User: How does a small binder cover a site where aromatic and aliphatic side chains lie among carboxylates, without burying a charge unpaired? The target is an Enterococcus UmuC domain-containing protein, possibly just one domain of it, and the binder has 71 residues.

Target: MDWNDNPKFIYEKEPSLDILCIDCKSFYSSVECVERGLNPLTTKLVVMSYPSDNPEERGSGLILASSPAAKKEYGISNVSRARDLPFPYPDDLIIAAPRMSYYMKKNMEINNVYRKYADENNHSVFSVDETFLDVTDSLKLYGCTTADELARIIQIDVCRTTGIYTTVGIGENCWLAKAALDLYM

Starting binder: MSRRERSLEILKRFKEKDPKKYEALLKANKDGDEDAVIKIMNLKPESIKAYEFLKRMLRAGRQQIYRLLNQ

A model of the two together, with the target as the first chain:
């Protein structure tokens, strides 16, 4: 039996939202780049649990984040442990120790930017690197006719304010927005 | 692109990339099983507030998804 047999149901009159799912992929490595005055997109950097001060030593522990450039050039996309990194390390690869207070502070800065575009009930932080915004009621305020326009404004504002690059999925609900993000739409 | 056009494109690409996950997600949506949707989409709310936000947002879009697929 079709459980949705309401003949008065009209798609265009159903409640529909503009939901953004915003991700700061490789967040820890991006923060480490920004704090060093380096470009997060081009710098080769990994955040390692227990790096060594001695360049002849590998270090130990987990790889908590790898910058996009490190993933692309050195194939560090699925490496989870220091022992899995190629060694000796290339001269242009930075091995950073984690600084959790810096990551929390940067997350607060990014979320302060988001609050300009969605009030408390329409802004939900899931983690240090993933946030949902309902911007449905904000489009007109910012002179936008589409969610795409506002998403770009938000991304530019986050980058200018914090140095952090984001990716965004847009959809009518949270799982469509998340699907769009994961599909790189 | 309109909301409808975007939603149809997302669903098309999702079905192409992972048809099993797509079908499981549609069943969960049809059943109103928000917890199943959260699990299938690997949505990781780290607070009660985030969890309640997700449930509210999933309710808002549920009927639209069903109608999109049955047009």
């Amino acid at each position: 039996m079709d459980w949705n047999d309401n003949p008065k149901f009209i798609y265009e009159k159903e409640p529909s939202l503009d939901i953004l799912c915003i991700d700061c992929k490789s967040f820890y490595s991006s923060v480490e780049c920004v704090e060093r005055g380096l470009n997060p997109l081009t710098t080769k950097l990994v955040v390692m649990s227990y790096p060594s001060d001695n360049p002849e030593e590998r270090g130990s522990g987990l790889i908590l984040a790898s910058s996009p450039a490190a993933k692309k050039e050195y194939g560090i996309s699925n490496v989870s442990r220091a022992r899995d990194l190629p060694f000796p390390y290339p001269d242009d690869l930075i091995i950073a120790a984690p600084r959790m207070s810096y990551y929390m502070k940067k997350n607060m800065e990014i979320n302060n930017v988001y609050r300009k575009y969605a009030d408390e009930n329409n802004h939900s932080v899931f983690s240090v690197d993933e946030t949902f915004l309902d911007v449905t009621d904000s489009l007109k305020l910012y002179g936008c006719t589409t969610a795409d326009e506002l998403a770009r404004i938000i991304q530019i504002d986050v980058c200018r304010t914090t140095g952090i690059y984001t990716t965004v999925g847009i959809g009518e609900n949270c799982w469509l927005a998340k699907a769009a993000l994961d599909l790189y739409m | 692109m309109s909301r409808r056009e975007r939603s149809l494109e997302i669903l098309k690409r999702f079905k192409e990339k992972d048809p099993k996950k797509y079908e499981a997600l549609l069943k969960a949506n049809k059943d109103g099983d928000e917890d199943a949707v959260i699990k299938i989409m690997n949505l990781k709310p780290e607070s009660i507030k985030a969890y309640e936000f997700l449930k509210r947002m999933l309710r808002a879009g549920r009927q639209q998804i069903y109608r999109l697929l049955n047009q």

Model: It must balance nonpolar packing against polar pairing. Every structure and binding effect here is computed, not measured. Swaps are always in the binder, and each mutant is built on and compared with the incumbent, the best design so far.

User: What about R4->K, K44->Y and G61->D? R4 touches target Y11 and salt-bridges E12; K44 and G61 graze target F126 and N173, respectively.

Model: Predicted binding is far weaker. No reliable bound structure emerges, so contacts cannot single out a cause.

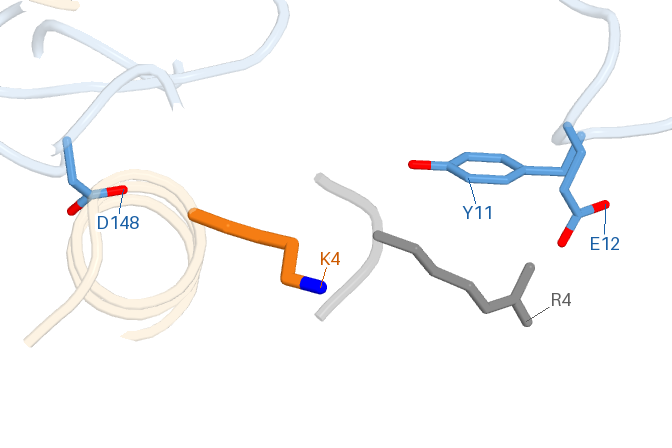
R4->K overlaid on the earlier pose near target Y11, E12 and D148, with the old side chain gray, the new orange and the target blue. In every panel, a dashed line is a polar contact in that particular model; some don't hold up in repeat predictions, and the text doesn't count them.

User: And R4->W, Q63->F and Q64->L? In helix 5, Q63 touches target F9, while Q64 meets target Y11 and hydrogen-bonds to P15's backbone.

Model: This mutant has much weaker predicted binding and cannot be placed reliably. Losing several polar contacts together may be responsible.

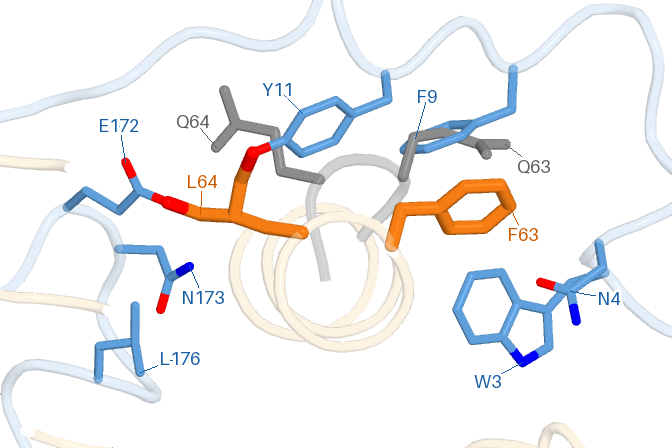
Q63->F and Q64->L near target F9, Y11 and E172.

User: What of R4->Y, R6->I and R56->L? R6 salt-bridges target D148 and touches I170; R56 bonds to target N121's backbone.

Model: Predicted binding is weaker. Y4 still reaches target Y11, but I6 and L56 find no lasting partners, and binder R3 loses its bridge to target D18. The lost charge pairs plausibly contribute.

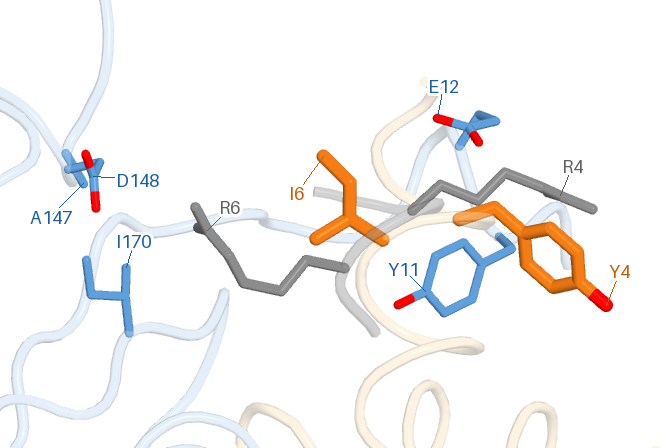
R4->Y and R6->I near target Y11, E12, D148 and I170.

User: How about L26->V, E46->L and Q63->E? L26 has no regular partner, E46 lies against target F126 and S127, and Q63 against target F9.

Model: Predicted binding hardly changes. L46 keeps target F126 and E63 keeps target F9, suggesting these contacts accept varied chemistry.

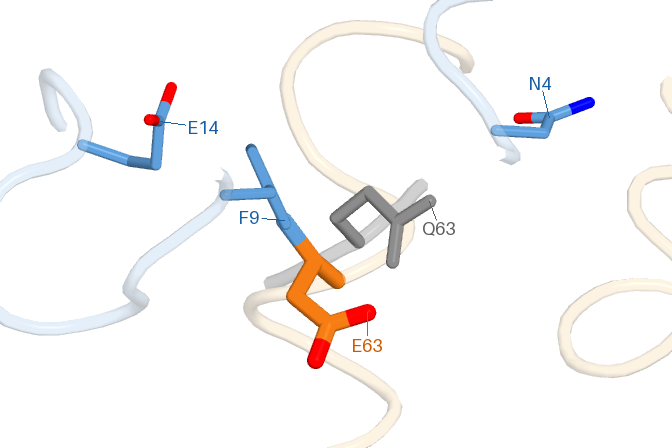
Q63->E near target N4, F9 and E14.

User: And F14->L with L43->F? F14, in helix 1, touches target W175 and A179; loop residue L43 touches target F132 and K178.

Model: Predicted binding is stronger, and both swaps enter the incumbent. L14 only skims the target, but F43 keeps both partners and adds target C174 and W175. Its broader ring probably fills this nonpolar patch better, though neither swap is tested alone.

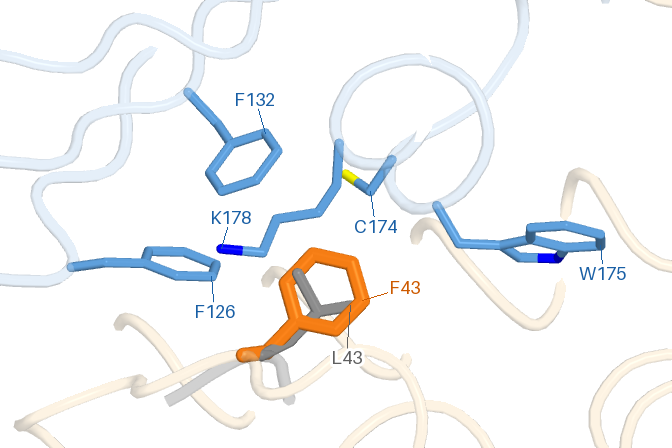
L43->F near target F132, C174, W175 and K178.

User: What about R6->W, M57->Y and Q64->Y? R6 pairs with target D148, helix 4's M57 touches target I19 and C174, and Q64 now hydrogen-bonds with target E14, P15 and E172.

Model: Predicted binding is about level, so the incumbent stays. Y57 adds hydrogen bonds to target N122 and D134, Y64 retains target E172, and W6 trades the salt bridge for a bond to target I170's backbone. Gains may offset losses.

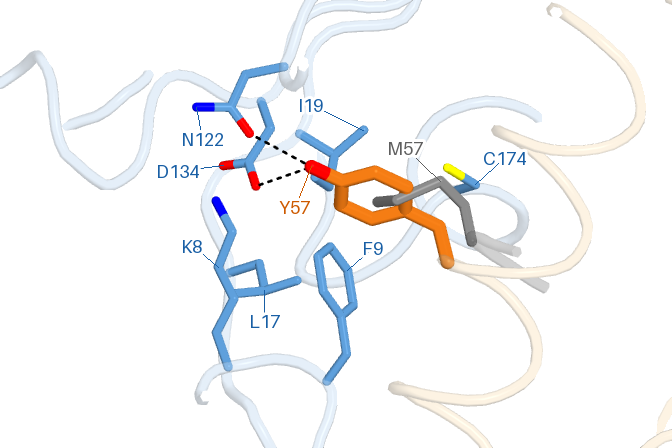
M57->Y near target I19, N122, D134 and C174.

User: And R13->M with L25->N? R13 contacts target L183 and M185; L25, in helix 2, touches target W175.

Model: There is little change in predicted binding. M13 retains target L183, and N25 both touches and hydrogen-bonds to target W175, perhaps compensating for packing lost nearby.

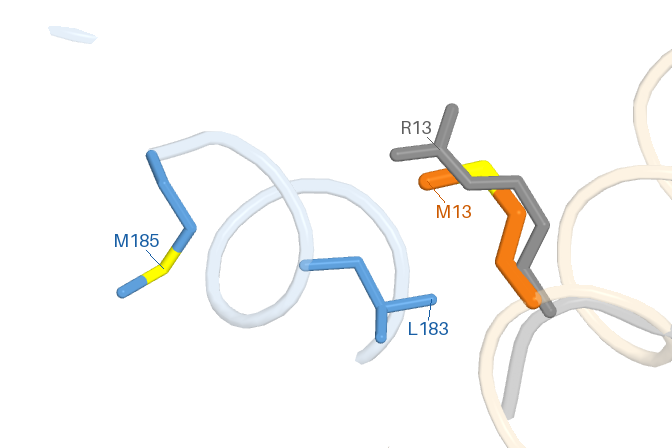
R13->M near target L183 and M185.

User: What of A50->N, Q64->F and N70->K? A50 touches target F126, Q64 has its three hydrogen bonds, and N70 brushes target N4.

Model: Predicted binding stays similar. N50 bonds to target S124 and V125, and F64 rests against target Y11 and E172. Binder E46 loses its backbone bond with target F126, possibly cancelling any benefit.

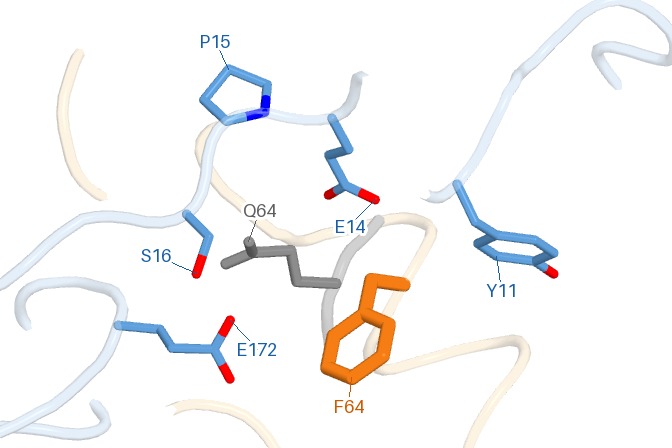
Q64->F near target Y11, E14, P15 and E172.

User: How about M41->V and S47->M? M41, in helix 3, spans target W175, K178 and A179; S47 grazes target V125.

Model: The pair makes predicted binding far weaker. V41 reaches only target K178, and M47 scarcely meets target F126. Short, branched valine likely cannot replace methionine's flexible reach, although M47 may contribute.

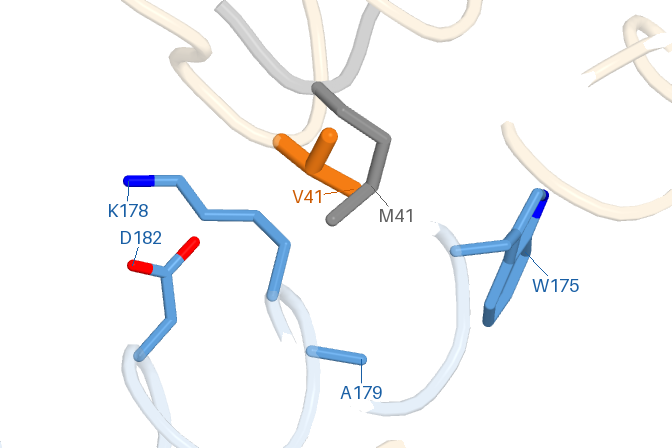
M41->V near target W175, K178 and A179.

User: And R3->A with R67->N? These arginines salt-bridge target D18 and E14, respectively.

Model: Predicted binding is essentially unchanged. A3 touches target E172, while N67 touches target F9 and hydrogen-bonds to E14. Both salt bridges appear dispensable.

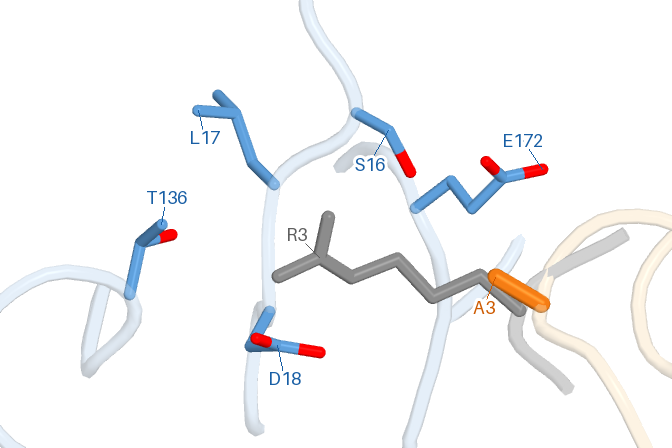
R3->A near target S16, D18 and E172.

User: What about L25->K, M57->G and L68->F? L25 touches target W175, M57 touches target I19 and C174, and L68 grazes target E172.

Model: Little happens to predicted binding. G57 loses its contacts, and K25 and F68 make only glancing ones. Binder L26 now meets target W175, which may compensate.

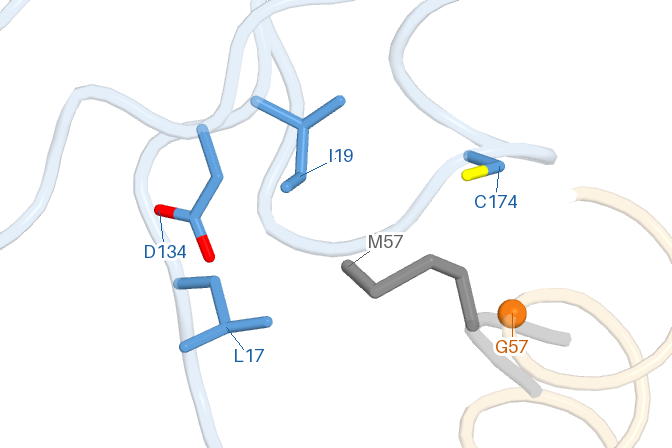
M57->G near target L17, I19 and C174.

User: And L25->V, V37->I and A60->R? L25 and helix 3's V37 touch target W175; loop residue A60 brushes target P15.

Model: Stronger predicted binding makes this mutant the incumbent. V25 and I37 keep target W175, binder L26 joins them, and binder N29 hydrogen-bonds to it. R60 lies against target L17. A snugger enclosure of the indole ring is a plausible reason, but the three swaps cannot be separated.

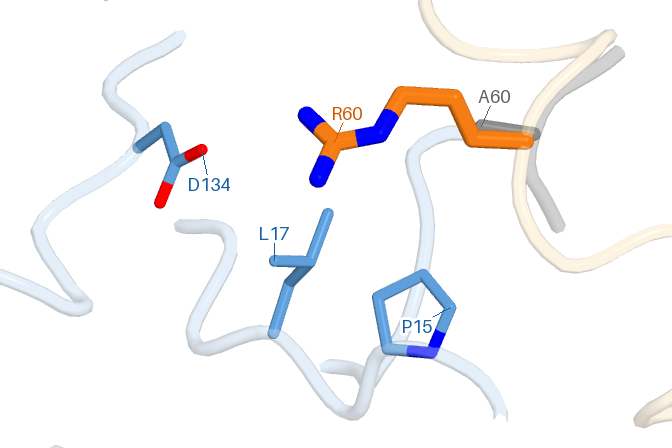
A60->R near target P15, L17 and D134.

User: What of R3->M, K17->R and L26->F? R3 engages target S16, D18 and E172, K17 touches target L183, and L26 touches target W175.

Model: Predicted binding comes out weaker. M3 packs without polar bonds, R17 keeps target L183, and F26 loses target W175. Since alanine is tolerated at position 3, the missing salt bridge alone is an unlikely cause.

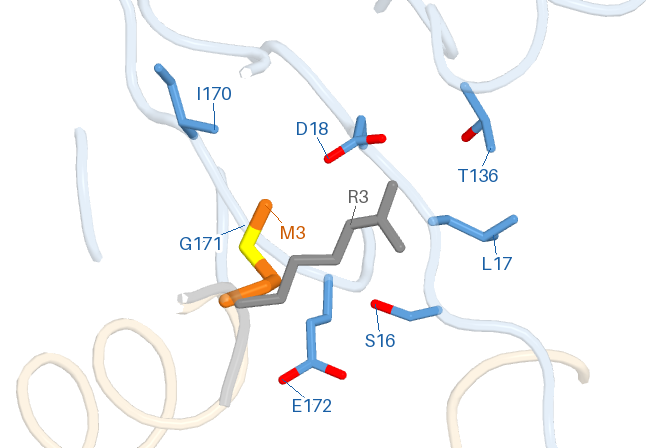
R3->M near target S16, D18, G171 and E172.

User: How about L11->E and M41->I? L11, in helix 1, covers target W175 and L176; M41 now touches target K178 and A179.

Model: Predicted binding becomes much weaker. E11 keeps only target L176. I41 shifts to target W175, which binder N29, I37 and F43 all release. A carboxylate against nonpolar surface, another branched residue at 41, or both may disrupt the enclosure.

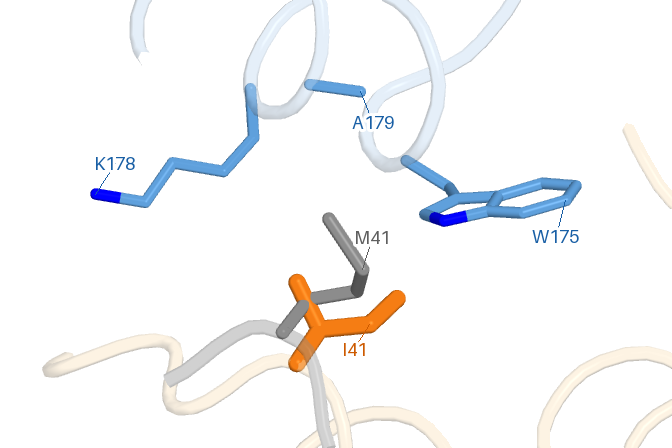
M41->I near target W175, K178 and A179.

User: And L26->F with Q64->M? L26 touches target W175; Q64 hydrogen-bonds to target P15 and E172.

Model: This leaves predicted binding about the same. F26 again loses contact, while M64 lies against target E172 and L176. Either that packing compensates or the lost contacts matter little.

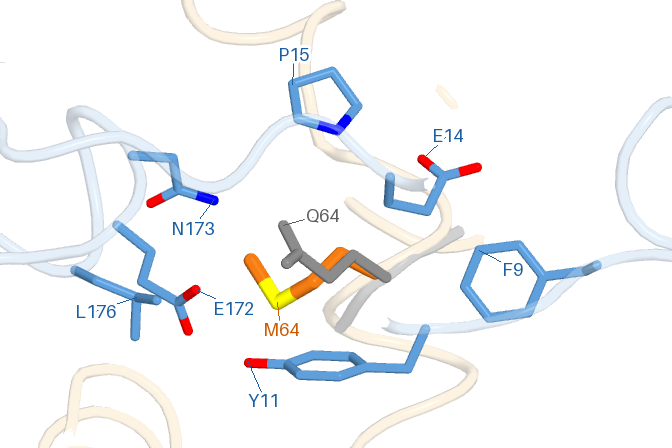
Q64->M near target P15, E172 and L176.

User: What about E46->T and Q64->W? E46 pairs backbone to backbone with target F126; Q64 contacts target E14, P15 and E172.

Model: Predicted binding holds steady. T46 preserves the backbone pairing, and W64 adds target F9 and Y11. The contacts do not explain why this extra packing brings nothing.

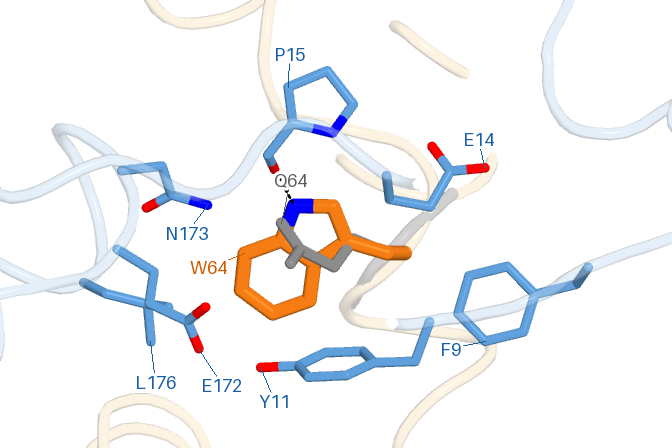
Q64->W near target F9, Y11, E14 and E172.

User: And R3->Q, K44->E and E46->D? R3 bridges to target D18; K44 grazes target F126, which E46 bonds to.

Model: No real shift appears in predicted binding. Q3 hydrogen-bonds to target S16, L17 and D18, E44 stays peripheral, and D46 keeps the backbone bond, which presumably needs no particular side chain.

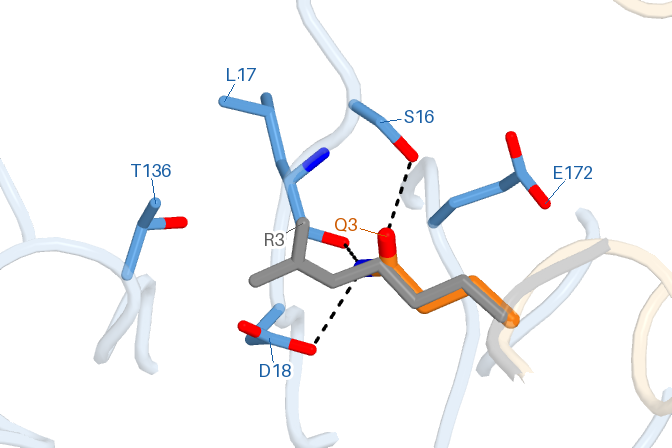
R3->Q near target S16, L17 and D18.

User: What of N29->F, K44->W and Q64->N? N29, in helix 2, hydrogen-bonds to target W175, K44 skims target F126, and Q64 bonds to target P15 and E172.

Model: Far weaker predicted binding results. F29 touches target W175 without the hydrogen bond, and binder I37 loses that ring. N64 keeps only target P15, and W44 remains marginal. Crowding around the indole is plausible, though the other swaps may share responsibility.

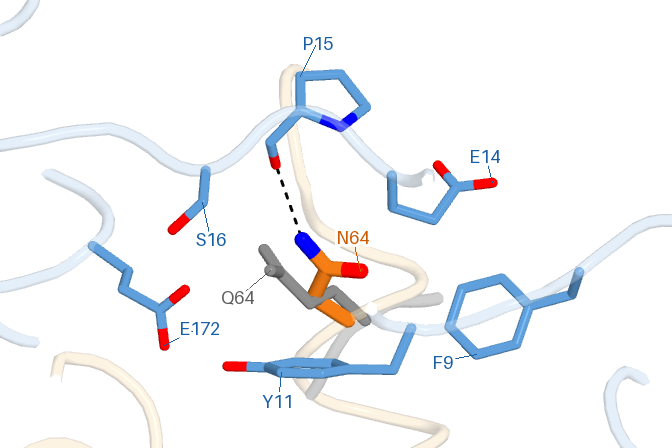
Q64->N near target E14, P15 and E172.

User: Which design is best overall?

Model: The incumbent carrying F14->L, L25->V, V37->I, L43->F and A60->R, whose predicted binding is far stronger than the start's, with a confidently modelled interface.

Final binder: MSRRERSLEILKRLKEKDPKKYEAVLKANKDGDEDAIIKIMNFKPESIKAYEFLKRMLRRGRQQIYRLLNQ

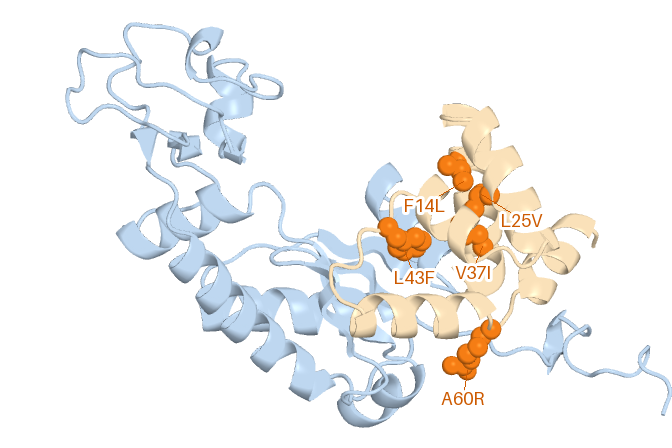
The final complex, with the target pale blue, the binder pale orange and the changed side chains as orange spheres.

User: What does this target want from a binder?

Model: The predictions favor a close, mostly nonpolar fit around target W175 and its helix. On the binder, that means aliphatic side chains at 10, 11, 25, 37, 58 and 65, a small hydrogen-bonding residue at 29, flexible methionine at 41 and an aromatic ring at 43. Alongside, binder A50, F53, L54 and the backbone at 46 hold target F126, while binder R60 reaches target L17.

Binder positions 3, 46, 57 and 64 accept several chemistries, and extra contacts there bring no clear predicted gain. The predictions argue against charge at 11, valine or isoleucine at 41 and bulk at 29. Every mutant that replaces binder R4 or puts an aromatic at 44 also has weaker predicted binding. All these warnings are inferences from combined swaps.